# Side-chain requirements of a minibinder against a Sinorhizobium oxidoreductase domain

The target was a Gfo/Idh/MocA-like oxidoreductase N-terminal domain-containing protein from Sinorhizobium, possibly represented here by a single domain. Its binding site comprised an exposed β-strand edge and the helices and loops on either side. All structures and binding outcomes described here were computed predictions, not measurements.

Target sequence: MTMTKAKIGIVGTGFIATILAPQIQSSKKARLDAVSSRTLAKAESFVANYPGAIAVEGADQLIARDDVDAVYIATPTSAKEDVASRALTAGKHVLIEKPLHSAASFKRLSALARQKASC

Starting sequence of the 84-residue binder: SEMYVFLDISDPKSPEDRYLLAVSSGPEYTVIVRPDGPDHVEVALYDEKGRKRASRRVPASVINGGPFAAFLEARGLVEELEAQ

This is the structural model for those sequences.
């Protein structure tokens, strides 16, 4: 059976993103569609190594894309909960690279996802 | 529609990978990916009481996509549980 690949956006262009991008690109079940950074130049430099992925300025512009199903959060730890919250509010699946600041952070995100789904 | 929050909590010294998975319309799960012979892994969902709710044995190559591949397998297991 042939399955449609999940379309993934990565938020962040640091070291963790350099590990995640080739893993996604090699997957038979996923495709790397977009990478965002706070500045377009950093995102452009990153995607130069990943044909088919586009550079996007800012997490919100990536999160708003209709062609992204899930957002992989590879930002510094201090930004993770905020970006994750915005992605959940936009109806995107959220994957978070370790570490997350605390168990309480995960619980808040879980509650937000449940709240959003109950509307 | 359903949304997922997937957090990698793996210990790099462990042969197992571990994740927390929150499902917007369902319970929170712990996802464990562990070796199951030389070429396979088991992907399993555990509920908050530690009970195994679902699992599947897949070729290790399926998990070569790292944490995202693990997420896709875990989502499939949740979908199977919810279809019952």
């Amino acid at each position: 059976m042939t399955m449609t690949k999940a379309k993934i956006g990565i938020v962040g262009t640091g070291f963790i993103a350099t590990i995640l991008a080739p893993q996604i690109q090699s997957s038979k079940k996923a495709r790397l569609d977009a990478v965002s950074s706070r500045t377009l130049a950093k995102a452009e430099s990153f995607v130069a190594n990943y044909p088919g992925a586009i550079a996007v300025e800012g997490a919100d512009q990536l999160i708003a894309r209709d062609d992204v199903d899930a957002v992989y959060i590879a930002t510094p730890t201090s930004a993770k909960e905020d970006v994750a919250s915005r992605a959940l509010t936009a109806g995107k699946h959220v994957l978070i690279e370790k570490p997350l600041h605390s168990a309480a952070s995960f619980k808040r995100l879980s509650a937000l996802a449940r709240q959003k789904a109950s509307c | 529609s359903e949304m997922y929050v997937f957090l990698d909590i793996s210990d790099p010294k462990s042969p197992e990978d571990r994740y927390l998975l929150a499902v917007s319309s369902g319970p929170e799960y712990t996802v464990i990916v562990r070796p199951d012979g030389p070429d396979h892994v088991e992907v399993a969902l555990y509920d908050e009481k530690g009970r195994k709710r679902a699992s599947r044995r897949v070729p290790a190559s399926v998990i070569n996509g790292g944490p995202f591949a693990a997420f896709l397998e875990a989502r499939g297991l949740v979908e199977e549980l919810e279809a019952q």

In the starting model, the binder's first strand paired with the backbone of target Val94 and Ile96. Its sheet lay against the target helix bearing Phe106, while its own helix covered target Ile8 and Leu95. Each mutant was built on, and compared with, the best design so far, termed the incumbent.

## The loops and the rim of the site

The first mutant was M3F + L72K. Binder Met3 had rested against target Leu88, Gly91, Ala113 and Lys116, and binder Leu72 against target Lys29. When the pair was modeled, the complex was strongly destabilized. No reliable pose emerged, so a poorly fitting ring and repulsion between lysines remained conjectures.

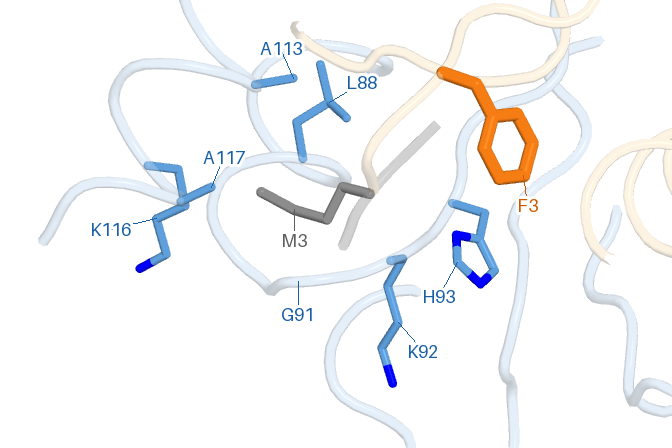
M3F laid onto the earlier design's pose near target Leu88, Gly91, Ala113 and Lys116, with the old side chain gray, the new one orange and target residues blue. The close-ups each come from a single predicted structure, whose polar contacts are dashed; the text goes by what most predictions agree on, which may be fewer bonds.

M3Y + L72A altered the same contacts, putting tyrosine in the loop and alanine in the helix. This binder was predicted to be much looser than the incumbent. Its placement was uncertain, and either aromatic bulk at position 3 or lost packing at position 72 could have been responsible.

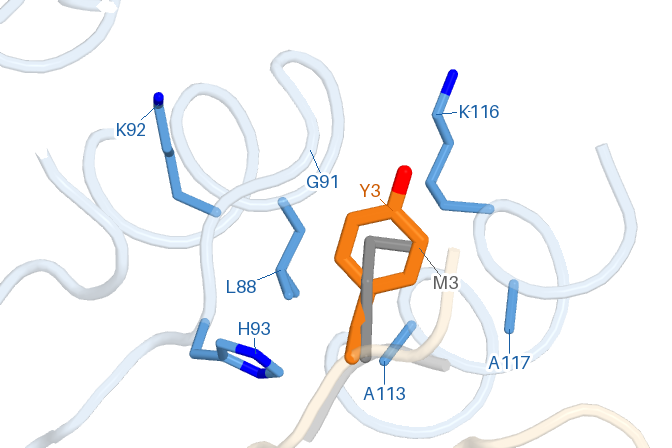
M3Y beside target Leu88, Gly91, Ala113 and Lys116.

L20A + L72Y shortened a second-strand leucine that touched target Phe106 and enlarged the leucine beside target Lys29. After these mutations, predicted affinity was far lower, and no dependable pose remained. Every replacement of binder Leu72 had accompanied another mutation, leaving its own importance unresolved.

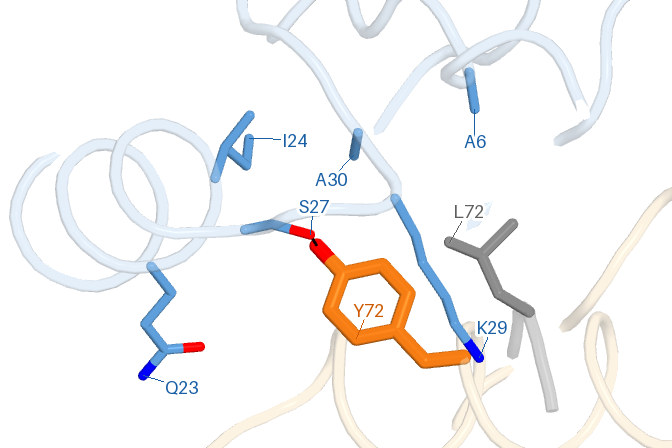
L72Y near target Ala6, Ile24, Lys29 and Ala30.

P12L replaced a binder loop proline that only grazed target Lys98. The expected effect on affinity was detrimental. The mutant could not be placed reliably, and so marginal a contact explained little, although proline's restricted backbone may have helped shape the loop.

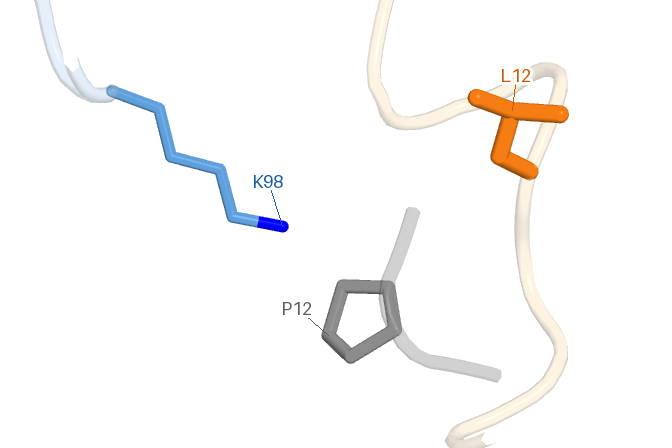
P12L laid onto the earlier design's pose beside target Lys98.

M3L changed only the methionine lying between target Leu88 and Ala113. When it was modeled, the complex was destabilized and its geometry uncertain. Because leucine preserved hydrophobicity, the result suggested that this spot preferred methionine's flexible, unbranched chain.

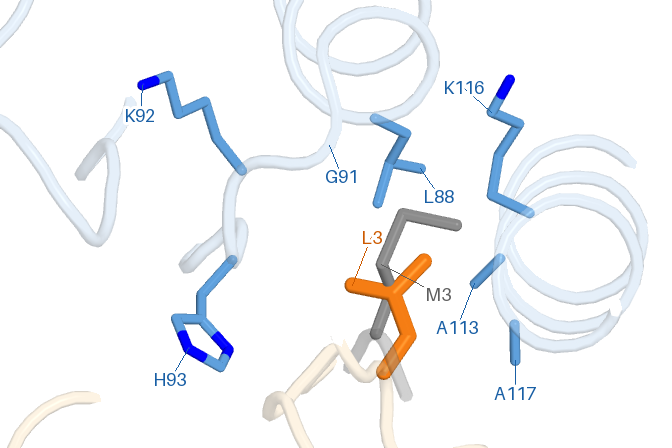
M3L among target Leu88, Gly91, Ala113 and Lys116.

E2N removed a negative charge near the binder's amino terminus, where Glu2 had brushed target His93. The binder was predicted to be much tighter, and it became the incumbent. Asn2 made similarly slight contact, while packing was lost between binder Met3 and Ser24 and target Ala113, and between binder Phe68 and target Ala6. These contacts did not explain the gain.

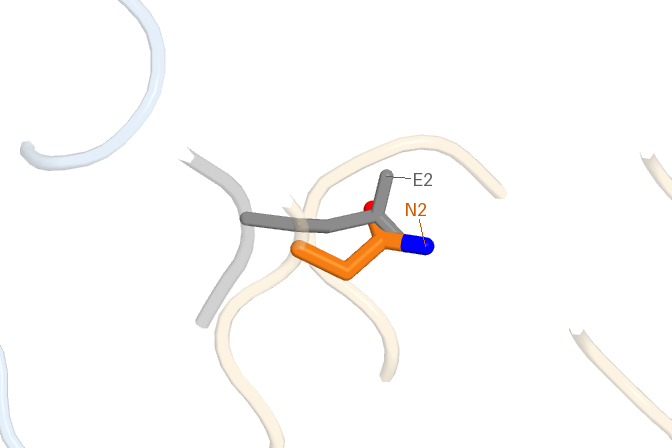
E2N, with no target residue close enough to be drawn.

## The sheet face and its surroundings

N2E + L7E restored binder Glu2 beside target His93 and replaced first-strand Leu7, which had nestled against target Ile96, Leu100 and Phe106. After both changes, predicted affinity was far lower. Glu7 no longer reached Ile96, and burying a carboxylate among nonpolar groups was probably costly. However, the reversion alone could have accounted for a large loss.

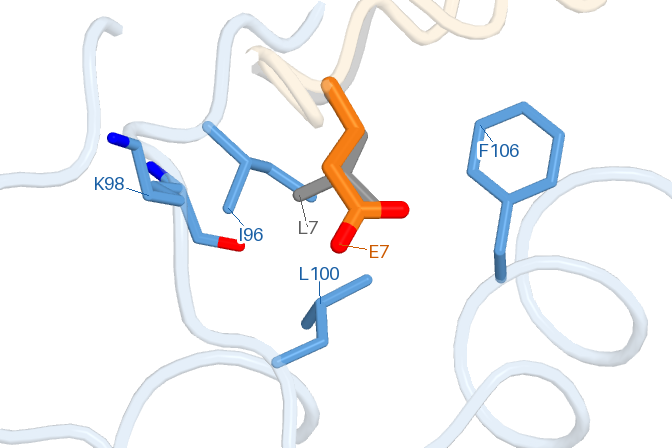
L7E beside target Ile96, Leu100 and Phe106.

A22N + E28H changed the second and third strands. Binder Ala22 had touched target Phe106 and Ser110, while binder Glu28 had contacted both and formed a salt bridge with target Lys107. The computed effect on affinity was strongly detrimental. Asn22 gained a hydrogen bond to Ser110, but His28 barely reached the target, and Lys107 lost its bridges to binder positions 28 and 48. The new bond apparently could not offset the disruption around it.

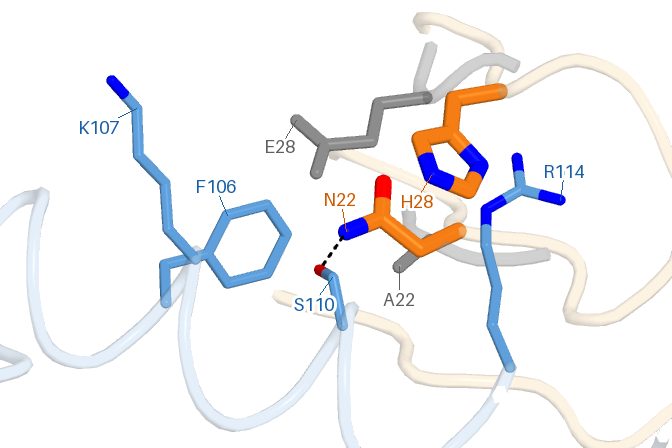
A22N + E28H facing target Phe106, Lys107, Ser110 and Arg114.

G26D + F71L replaced binder Gly26, whose backbone had hydrogen-bonded to target Arg114, and binder Phe71, which had covered target Leu95. When these mutations were modeled, the complex was greatly destabilized, with no trustworthy pose. Aspartate may have disfavored a backbone conformation open to glycine, or leucine may have covered Leu95 less fully.

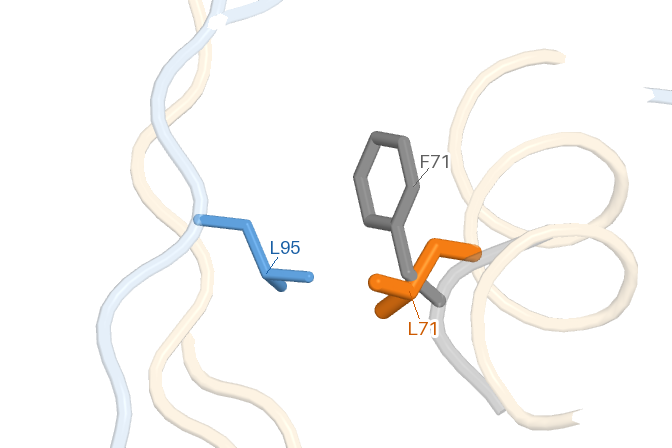
F71L next to target Leu95.

K13D reversed the charge of a binder loop residue that had no persistent target contact. The mutant was predicted to bind about as well as the incumbent and was not retained. Asp13 also stayed clear of the target, which probably explained the tolerance.

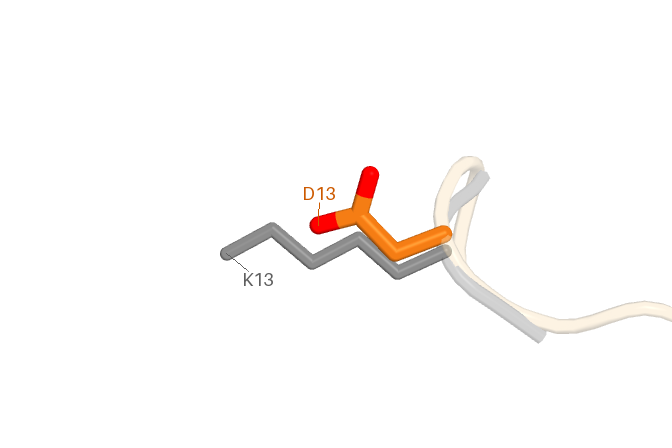
K13D, with no target residue near enough to appear.

L20Y + E28R replaced the binder leucine on target Phe106 and the glutamate paired with target Lys107. After this exchange, predicted affinity was lower. Both new side chains still touched Phe106, but Arg28 placed a positive charge near Lys107, which also lost its bridge to binder Glu48. Repulsion was a plausible cause, though a cost from tyrosine could not be excluded.

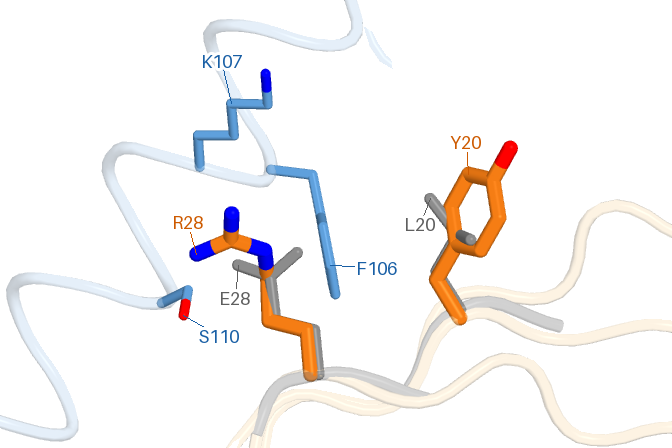
L20Y + E28R near target Phe106, Lys107 and Ser110.

## The loop before the helix and the polar periphery

S24N + G65T altered binder Ser24, which had a backbone hydrogen bond with target Arg114, and binder Gly65, which skimmed target Gln23. The expected effect on affinity was severely detrimental. Asn24 traded that bond for packing against target Ala113 and Ala117, Thr65 remained peripheral, and binder Glu48 lost its salt bridge. Lost polar contacts or strain from a branched residue in the loop may have contributed.

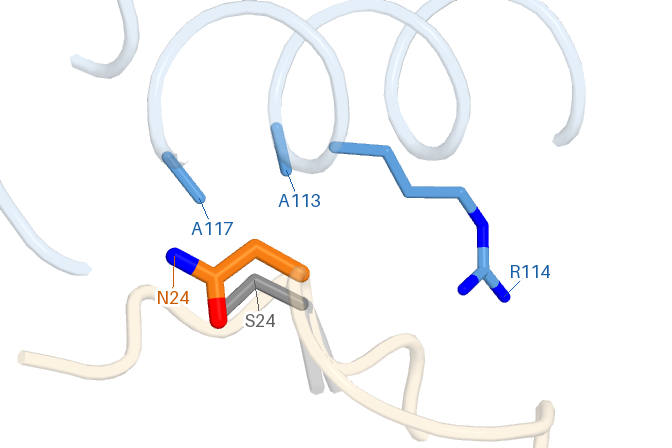
S24N beside target Ala113, Arg114 and Ala117.

E28Q + G65Y neutralized the glutamate that engaged target Lys107 and Ser110 and enlarged the glycine near target Gln23. When the pair was modeled, the stability of the complex was essentially unaffected, and the incumbent stood. Gln28 kept only its packing on target Phe106, Tyr65 made no lasting contact, and binder Phe68 reached target Ile24. The salt bridge thus seemed dispensable, unless the mutations had offsetting effects.

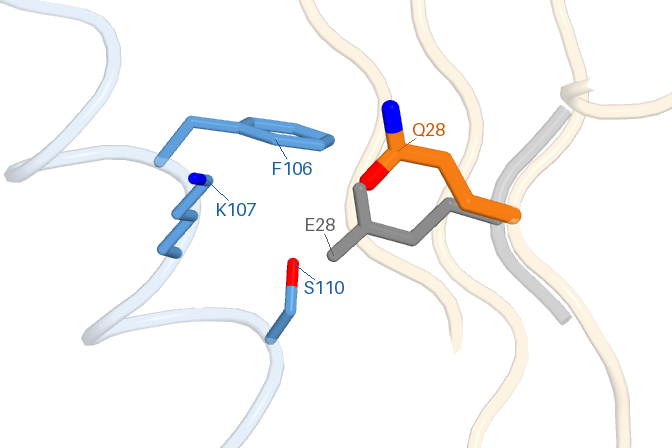
E28Q facing target Phe106, Lys107 and Ser110.

G66S + G76E replaced a loop glycine in faint contact with target Gln23 and a helix glycine with no steady partner. The binder was predicted to be tighter, and both mutations were carried forward. Ser66 packed against Gln23, Glu76 formed a salt bridge with target Lys29, and binder Phe71 gained contact with target His93. These contacts may have helped, as may glutamate's greater helix propensity, but neither mutation was tested alone.

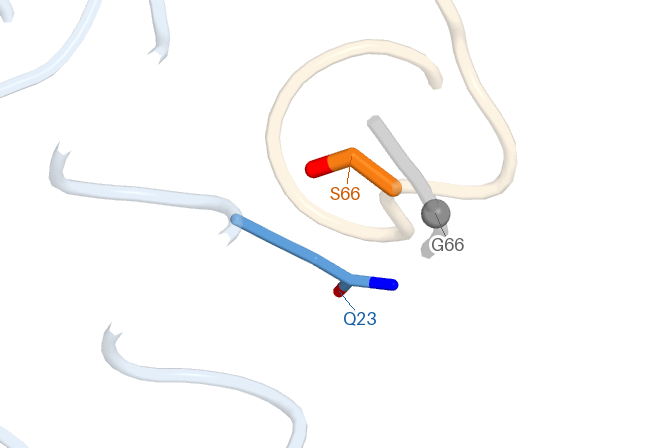
G66S beside target Gln23.

## The hydrophobic patches flanking the paired strand

S24Y + F68V changed binder Ser24, now resting on target Ala113, and binder Phe68, which lay on target Ile8 and Leu95. After these mutations, predicted affinity was far lower. Tyr24 only grazed target His93, and Val68 met target Ile24 instead of the former partners. Binder Leu20, Ala22 and Glu28 also lost contacts, suggesting that the sheet had shifted.

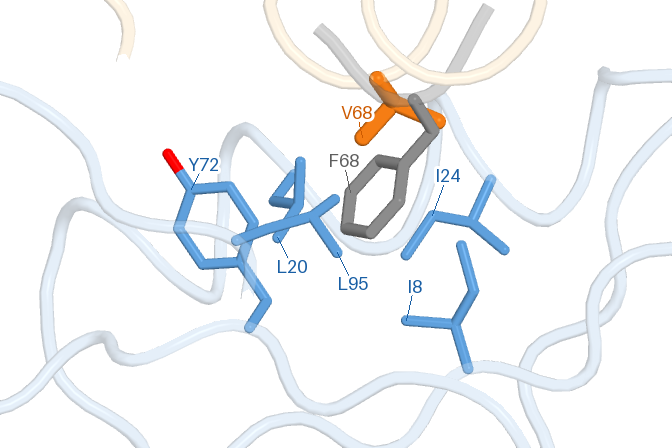
F68V among target Ile8, Leu20, Ile24, Tyr72 and Leu95.

Y4H + L7K modified the binder's pairing strand, where Tyr4 had lain against target His93 and Leu7 against target Ile96, Leu100 and Phe106. The computed effect on affinity was strongly detrimental. His4 preserved the pairing and added hydrogen bonding to His93, whereas Lys7 retained only Phe106. Together with the earlier glutamate mutant, this suggested that either charge was unwelcome at position 7, although neither was examined in isolation.

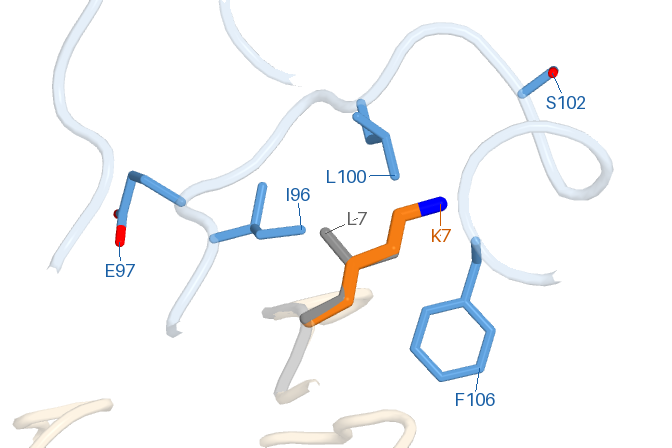
L7K near target Ile96, Leu100 and Phe106.

V5F + F68I enlarged the binder valine enclosed by target Leu88, Phe106 and Leu109 and removed the ring on target Ile8 and Leu95. When this mutant was modeled, the complex was greatly destabilized and had no well-defined pose. Phenylalanine at position 5 may have crowded the paired strands apart, but binder Ile68 could also have contributed.

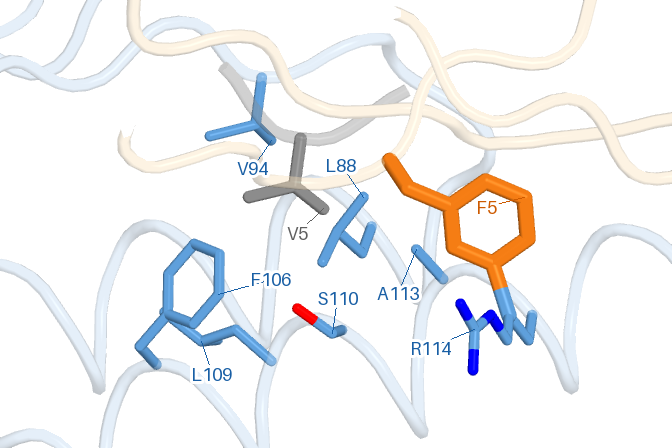
V5F among target Leu88, Val94, Phe106 and Leu109.

F68V + E76V placed valines at the helix position over target Ile8 and Leu95 and at the one bridged to target Lys29. This binder was predicted to be much tighter and became the incumbent. Val68 contacted target Ile8, Leu20, Ile24 and Leu95, while Val76 had no stable partner. The smaller residue at position 68 may have seated the helix better, though the credit could not be divided. The result also implicated S24Y in the earlier loss involving F68V.

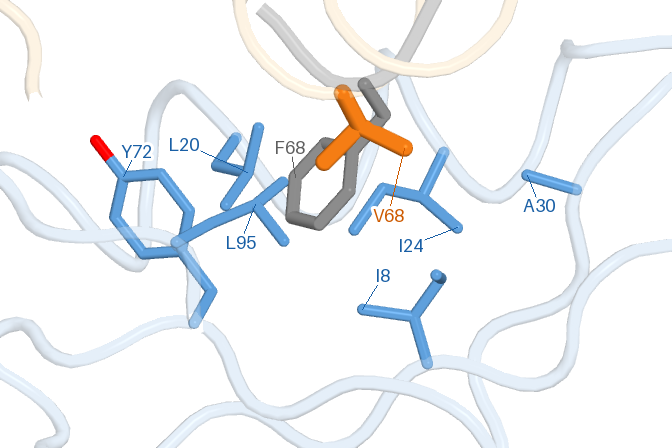
F68V surrounded by target Ile8, Leu20, Ile24, Ala30, Tyr72 and Leu95.

L20G removed the binder's second-strand side chain that lay against target Phe106. After this mutation, predicted affinity was far lower, and the binder could not be positioned with confidence. Glycine probably sacrificed both hydrophobic packing and strand stability, in keeping with the earlier mutant containing L20A.

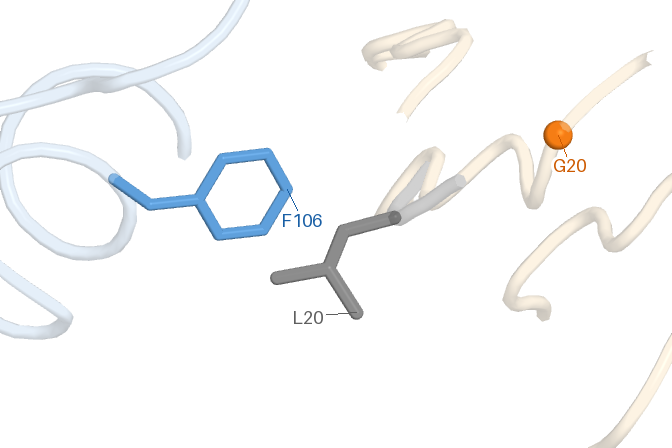
L20G laid onto the earlier design's pose beside target Phe106.

## The interface as a whole

The best design carried E2N + G66S + F68V + G76V relative to the start. It was predicted to bind far more tightly than the starting design, with a confidently modeled interface.

Final sequence: SNMYVFLDISDPKSPEDRYLLAVSSGPEYTVIVRPDGPDHVEVALYDEKGRKRASRRVPASVINGSPVAAFLEARVLVEELEAQ

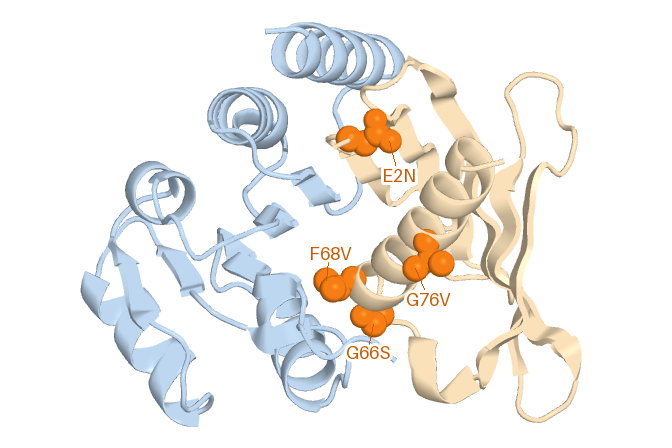
The final complex, with the target pale blue, the binder pale orange and side chains differing from the start shown as orange spheres.

The predictions favored a binder whose Tyr4, Phe6 and Asp8 paired through their backbones with target Val94 and Ile96, with well-fitted hydrophobic groups on both sides. On one side, binder Val5, Leu7, Leu20 and Ala22 gathered around target Phe106, and flexible Met3 reached target Leu88. On the other, binder Pro67, a compact Val68 and Phe71 covered the patch formed by target Ile8, Leu20, Ile24 and Leu95.

At the periphery, the predictions preferred asparagine to glutamate at binder position 2, and serine at 66 and valine at 76 as parts of paired changes. Binder Glu28 complemented target Lys107 and Arg114, and binder Glu73 complemented target Lys29, although glutamine appeared tolerable at 28.

Single mutants argued against leucine at binder positions 3 and 12 and against removing the side chain of binder Leu20. With less certainty, paired mutants argued against charge at position 7, positive charge at 28, and aromatic bulk at 3, 5 or 24.